An exposed β-strand poses a mixed chemical problem for a binder: its backbone needs hydrogen-bond partners, while its side chains can put charge right beside hydrophobic surface. This site on TonB, an energy transducer from Alphaproteobacteria, had such a strand, with a glutamate among aliphatic residues and a helix nearby.

Target sequence: AQQAAQASAPAAPTARRGAADGLDVSAPPGASRNYAAKVRSWLYAHKIYPRRARMRHEEGRVQVRFVIDRAGVLIEGVIIQGSGNGALDEEAAAMMRRASPFPKAPGDVPGERIEFVAPIEFILPV

Starting binder, a 125-residue nanobody: QVQLVESGGGVVQTGDSLMLSCTVSGHTSSVDAVGWFRQTPRKQREFVAAIMWRLGTTIYGNSVKGRFTVSRDNAKNMVYLRMNSLKPEDTAVYFCAVIVNSPILTGNPEEYDYWGQGTQVTVSS

Folding the sequences together gives this model.
Amino acid sequence: AQQAAQASAPAAPTARRGAADGLDVSAPPGASRNYAAKVRSWLYAHKIYPRRARMRHEEGRVQVRFVIDRAGVLIEGVIIQGSGNGALDEEAAAMMRRASPFPKAPGDVPGERIEFVAPIEFILPV
Amino acid sequence: QVQLVESGGGVVQTGDSLMLSCTVSGHTSSVDAVGWFRQTPRKQREFVAAIMWRLGTTIYGNSVKGRFTVSRDNAKNMVYLRMNSLKPEDTAVYFCAVIVNSPILTGNPEEYDYWGQGTQVTVSS
Repeated sequence: AQQAAQASAPAAPTARRGAADGLDVSAPPGASRNYAAKVRSWLYAHKIYPRRARMRHEEGRVQVRFVIDRAGVLIEGVIIQGSGNGALDEEAAAMMRRASPFPKAPGDVPGERIEFVAPIEFILPV
Repeated sequence: QVQLVESGGGVVQTGDSLMLSCTVSGHTSSVDAVGWFRQTPRKQREFVAAIMWRLGTTIYGNSVKGRFTVSRDNAKNMVYLRMNSLKPEDTAVYFCAVIVNSPILTGNPEEYDYWGQGTQVTVSS
């Protein structure tokens, strides 16, 4: 009776592919969340705090949306909300470029294009 | 390697509409995004709107949201800025600019590789 849970998510792959929910997708439990976490970690590993901003103690948050193909290649990166700081916004764009290619989409994640929304935070330790 | 020519500027009255065009030529296969910026004598260049060439995704500056619309016609290599409900504060030289070989849509002018010469828009009180 418990086996029914593994097949309960009718993640209509063709209907929702490329409409990525950022780090929260409605695909089968575990698979999309694991991939989203991997992609987010990959992106954040490419962040470089700009020296000009670090020296000036400038902090901020940049909201980005990006789309990758199944091979992890960046198709589109969008700064949907800048930080108000040009150096931080430049780095947000640069890190999306450097992170391409992202980890490849596993077979159980649907869609020709996968969309993510993520905050990129620039916070200095005390 | 990419050339940009703005057109459609002129003198209009408060409340009028105007459409600017940007003709993109040269090595157009490298173009990924096109943006519109404006410059007044008192202020730094201000971001107006931008569009992803292939996907059509758009972003807008806060001062123009709801009044301006950016669009493109890939077959004609043109990008348009439709400006509605114009105000004296919209008076500026309007520039189009492109990002090449980078699929990033942004309002940061430092990311734009090629710039047009600009077209004057003047909105009378």

Numbering runs sequentially along each chain and follows no antibody scheme. All structures and binding changes here were computed, with nothing measured at the bench.

At the start, the binder's CDR2 lay against target E76, while CDR3 paired with the backbone of target G77 and I79 and reached the helix. Each round was built on, and compared with, the best design so far, called the parent.

Round 1 made the substitution W53R in CDR2, where the tryptophan had no consistent contact with the target. Predicted affinity went up, and the variant became the parent. The arginine found no regular partner either, so the contacts did not explain the gain.

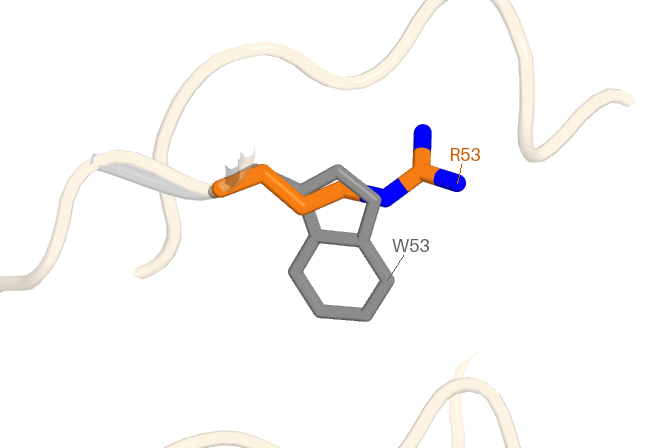
W53R, with the old side chain gray and the new one orange; target residues, blue in close-ups, are too distant to appear here. Here and below, any dashes link polar atoms that lie close in one sampled model; the discussion ignores those that don't recur across predictions.

Round 2 tried M52S, replacing a CDR2 methionine that rested against target E76. The variant's modelled affinity was higher than the parent's, and it was kept. S52 hydrogen-bonded to E76, although binder T57 and P103 lost their packing against target E76 and I75, respectively. A small hydroxyl group probably suited the carboxylate better than a long nonpolar chain did.

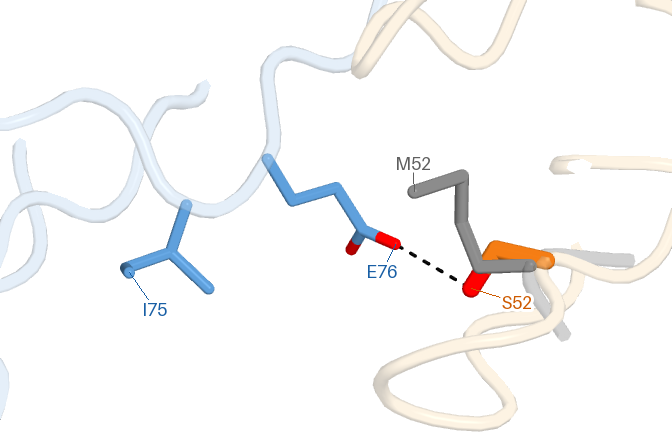
M52S beside target I75 and E76.

In round 3, S52F exchanged that hydrogen-bonding serine for an aromatic ring. Computed affinity decreased sharply, so S52 stayed. F52 lay against target E76 without the hydrogen bond, and binder R54 gained one to the backbone of target I75. The likely cost was crowding a charged group while removing its polar partner.

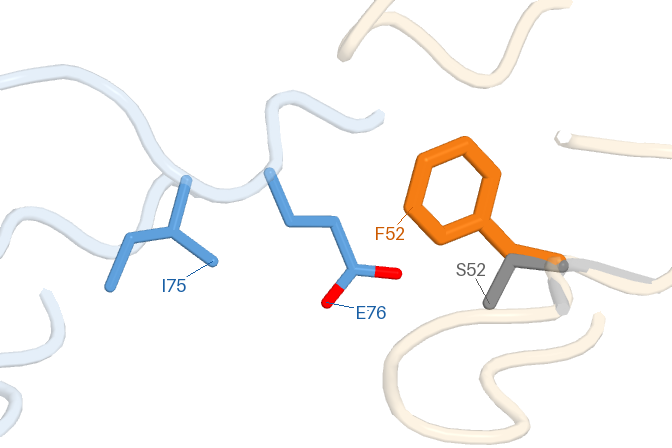
S52F near target I75 and E76, with the old binder overlaid on the new pose.

Round 4 tested T57K, at the other CDR2 hydroxyl bonded to target E76. Per the model, this probably impaired recognition severely, and it was dropped. The pose shifted, and K57 formed a salt bridge with target E115 instead. Lysine may have been too long to serve E76 from this position, despite its complementary charge.

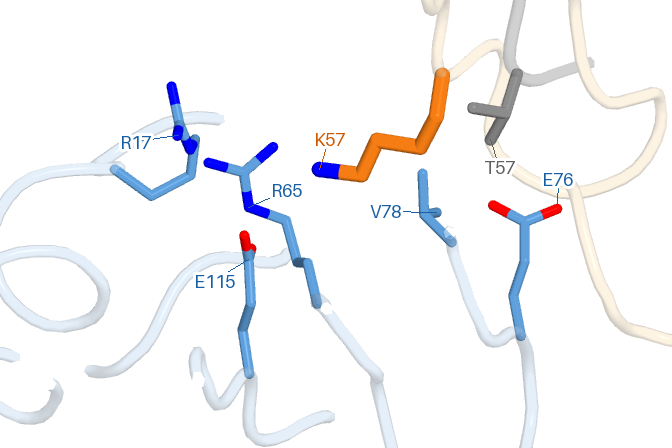
T57K with target R17, R65, E76, V78 and E115.

Round 5 made P103V in CDR3, where the proline touched target L74 and R97 and shared a backbone hydrogen bond with target G77. The variant was predicted to bind about as well as the parent, which was retained. In a shifted pose, V103 kept the backbone bond and L74 but traded R97 for target I75, apparently an even exchange.

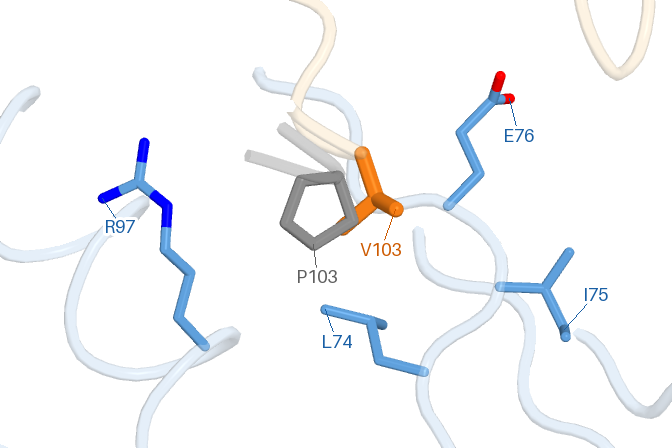
P103V among target L74, I75, E76 and R97.

Round 6 combined L55G and I59P in CDR2. The leucine had nestled against target V67, I75 and E76, while the isoleucine only grazed target V78. The pair was predicted to be highly detrimental to binding and was discarded. The variant could not be placed reliably on the target. Lost leucine packing or a backbone distorted by proline could have been responsible, but this round could not separate them.

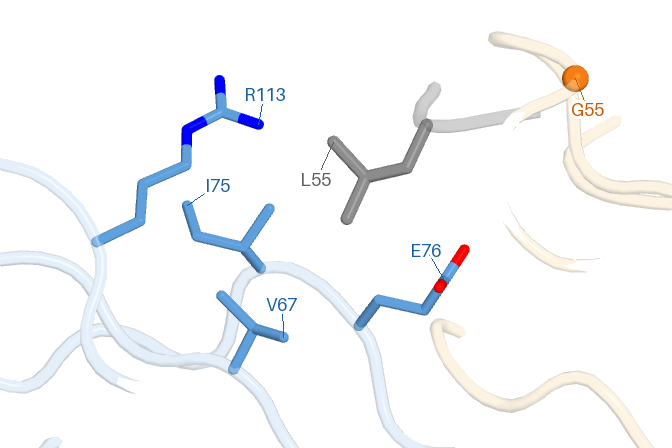
L55G with target V67, I75, E76 and R113, the variant overlaid on the earlier pose.

Round 7 introduced I104L at a CDR3 residue that contacted target G77 and the helix residues A93, M96 and R97. Predicted affinity went down, so I104 remained. Leucine touched the same residues, and binder T57 regained packing against target E76. The contacts offered no clear explanation, though the β-branched shape of isoleucine may have fitted better.

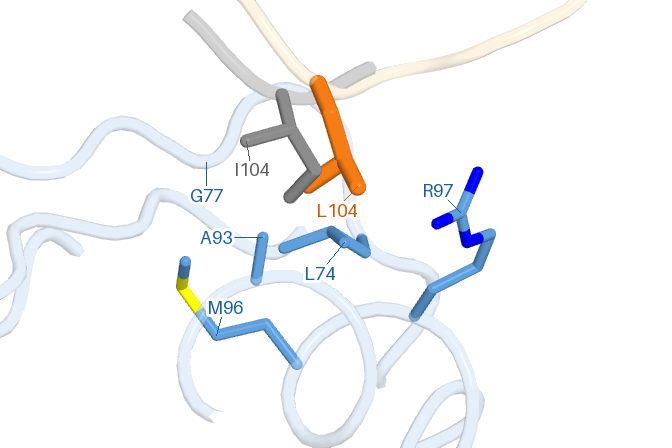
I104L with target L74, G77, A93, M96 and R97.

Round 8 tried L55K, changing only the leucine that covered target V67, I75 and E76. Modelled affinity was far lower than the parent's, and the substitution was rejected. K55 still touched E76 but lost V67 and I75, suggesting that this position needed to cover hydrophobic surface more than to offer a positive charge.

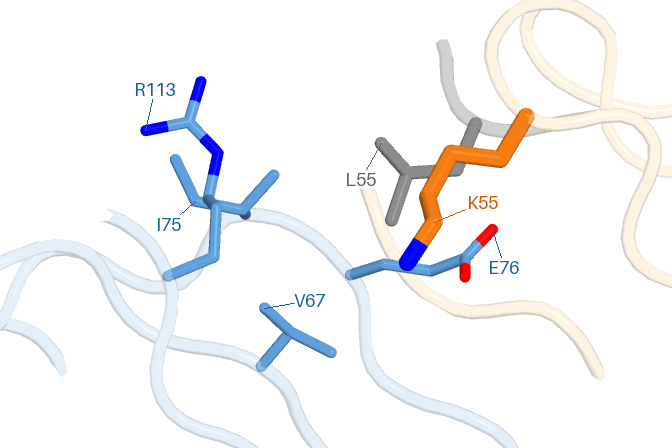
L55K near target V67, I75, E76 and R113.

Round 9 made L105S in CDR3. This leucine leaned on target V78, while its backbone hydrogen-bonded to target G77 and I79. Computed affinity decreased steeply, and the parent stood. S105 kept both backbone bonds but lost V78, which binder T57 and I59 now touched. Backbone pairing was apparently insufficient without the leucine side chain over that valine.

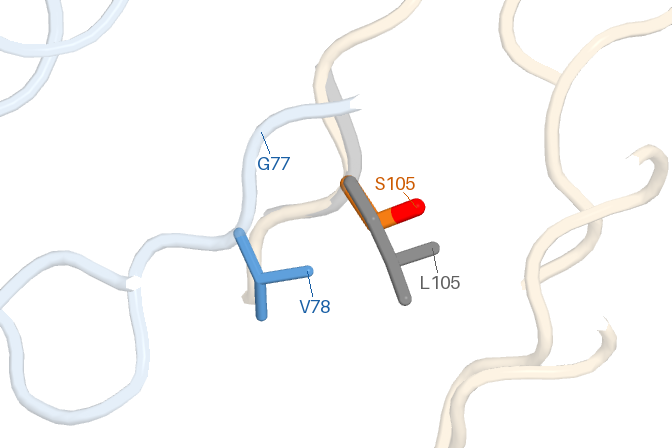
L105S beside target G77 and V78.

Round 10 tested R54V, replacing a CDR2 arginine that sat near the like charge of target R113. According to the model, this probably impaired recognition, so it was not kept. The pose shifted, and V54 only brushed R113. Removing an apparent repulsion might have been expected to help, and the contacts left the result unexplained.

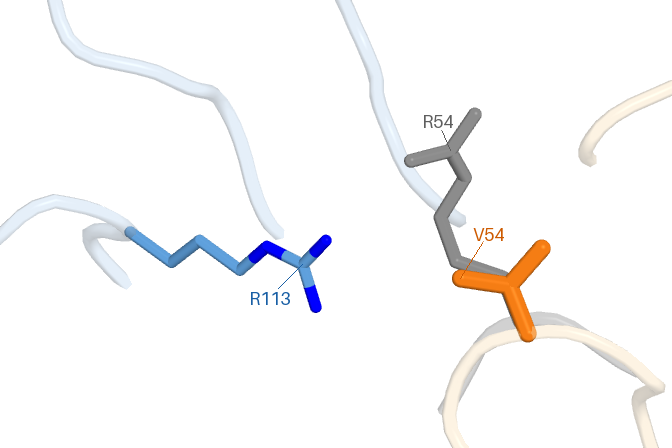
R54V and target R113, with the old binder superimposed on the new pose.

Round 11 changed the same arginine near target R113 with R54F. The variant was expected to bind less avidly than the parent, and R54 stayed. F54 made no lasting target contact, and binder L55 lost its hold on target I75. Since both hydrophobic replacements fared worse, this position may have preferred a polar, well-solvated side chain.

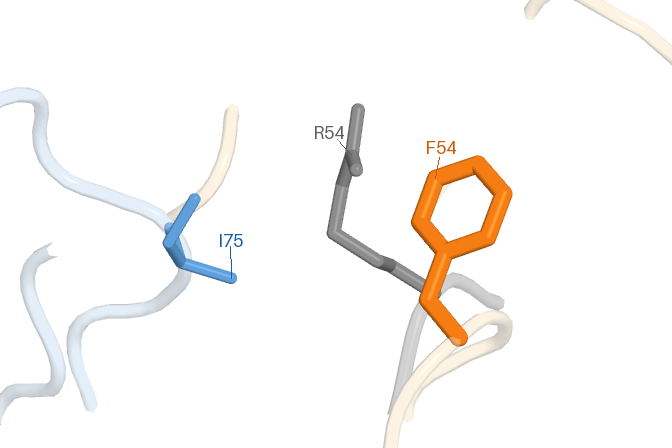
R54F with target I75.

Round 12 paired S52K in CDR2 with N108G in CDR3. The serine had hydrogen-bonded to target E76, and the asparagine had just reached target E90. Together they were predicted to be very harmful to binding, and neither was kept. No dependable bound arrangement emerged. Trouble from a large residue at position 52 would fit the earlier rounds, but N108G could also have contributed.

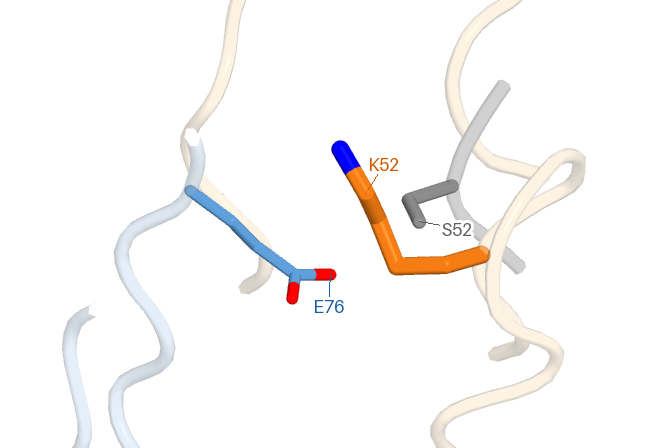
S52K with target E76.

Round 13 made T57S, removing a methyl group from the threonine that hydrogen-bonded to target E76. Predicted affinity rose, and this variant became the parent. S57 preserved the bond in a shifted pose. Taken with T57K, this suggested that a short hydroxyl side chain suited the spot, with serine perhaps letting the loop settle more comfortably.

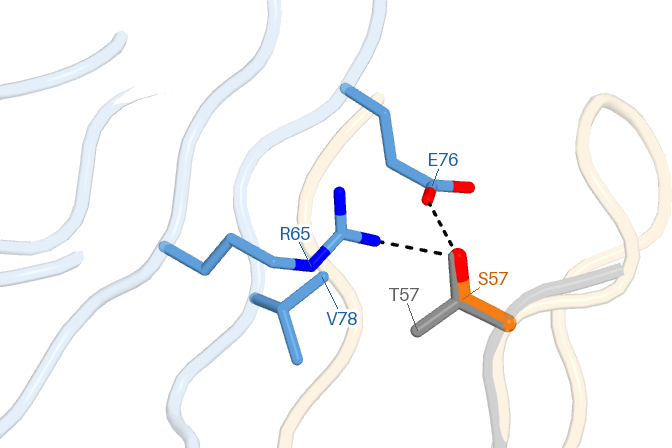
T57S near target R65, E76 and V78, with the old binder overlaid on the new pose.

Round 14 combined P103I and E111K in CDR3. In this parent, the proline touched target R97 and bonded to the backbone of target G77. Binder E111, originally salt-bridged to R97, now sat near the like charge of target E90. Modelled affinity was higher than the parent's, and both substitutions were carried forward.

The pose shifted, with I103 keeping the backbone bond and packing against target L74 and I75, while K111 formed a salt bridge with E90. Binder I104 lost contact with target M96. Turning repulsion into attraction was a plausible benefit, especially as P103V had made similar contacts to I103 without a gain. Still, neither substitution was tested alone, so the credit belonged to the pair.

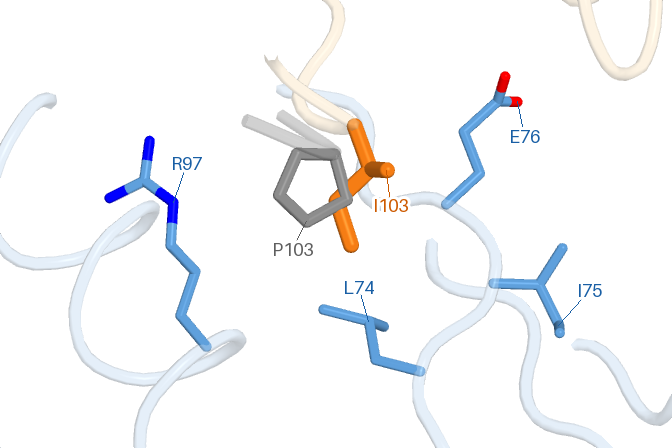
P103I among target L74, I75, E76 and R97.

Round 15 tried S52I with I104Q. The serine had bonded to target E76, and the isoleucine had rested against target G77, A93 and R97. Computed affinity fell far below the parent's, and the pair was dropped. The model gave no trustworthy pose. A lost hydrogen bond and a polar amide in a nonpolar contact were both plausible causes.

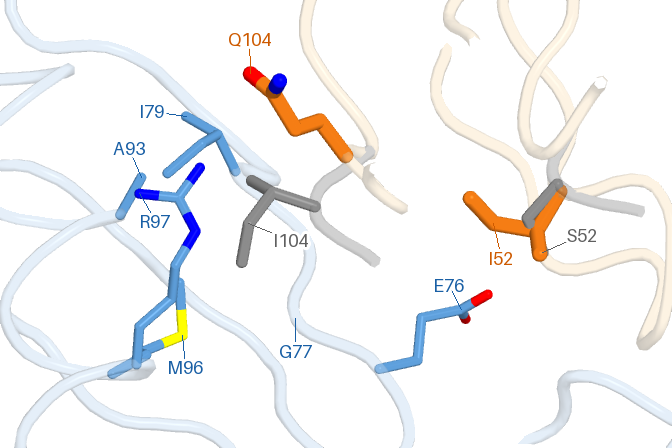
S52I and I104Q with target E76, G77, I79, A93, M96 and R97, the variant overlaid on the earlier pose.

The best design was therefore the one from round 14, carrying M52S, W53R, T57S, P103I and E111K. It had a confidently modelled interface and was predicted to bind far better than the starting nanobody.

Final sequence: QVQLVESGGGVVQTGDSLMLSCTVSGHTSSVDAVGWFRQTPRKQREFVAAISRRLGSTIYGNSVKGRFTVSRDNAKNMVYLRMNSLKPEDTAVYFCAVIVNSIILTGNPEKYDYWGQGTQVTVSS

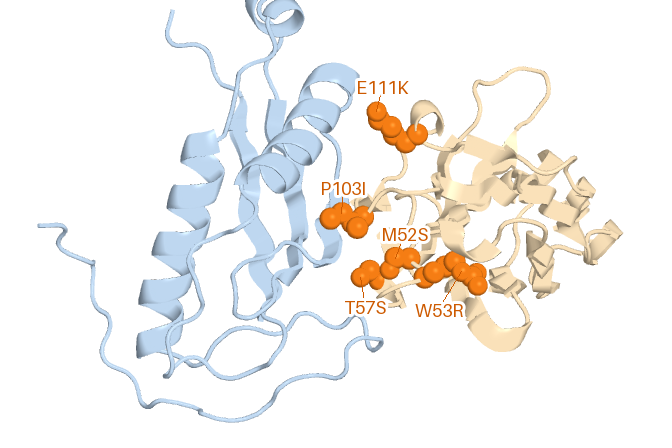
The whole final complex, with the target pale blue, the binder pale orange and side chains that differ from the start as orange spheres.

For this target, the predictions favored small hydroxyl side chains at binder positions 52 and 57, both hydrogen-bonded to target E76, together with CDR3 backbone pairing to target G77 and I79. Around those bonds they favored aliphatic cover: binder L55 on target V67 and I75, binder L105 on target V78, and binder I104 against the helix. Binder I59 and T106 added packing on target I80 and I79, respectively. Isoleucine at 103 and lysine at 111, facing target L74/I75 and E90, were favored as a pair, and arginines at 53 and 54 were preferred for reasons the contacts did not reveal.

The predictions argued against bulky residues at binder position 52, lysine at 55 or 57, hydrophobic replacements at 54, serine at 105, and even the modest change to leucine at 104.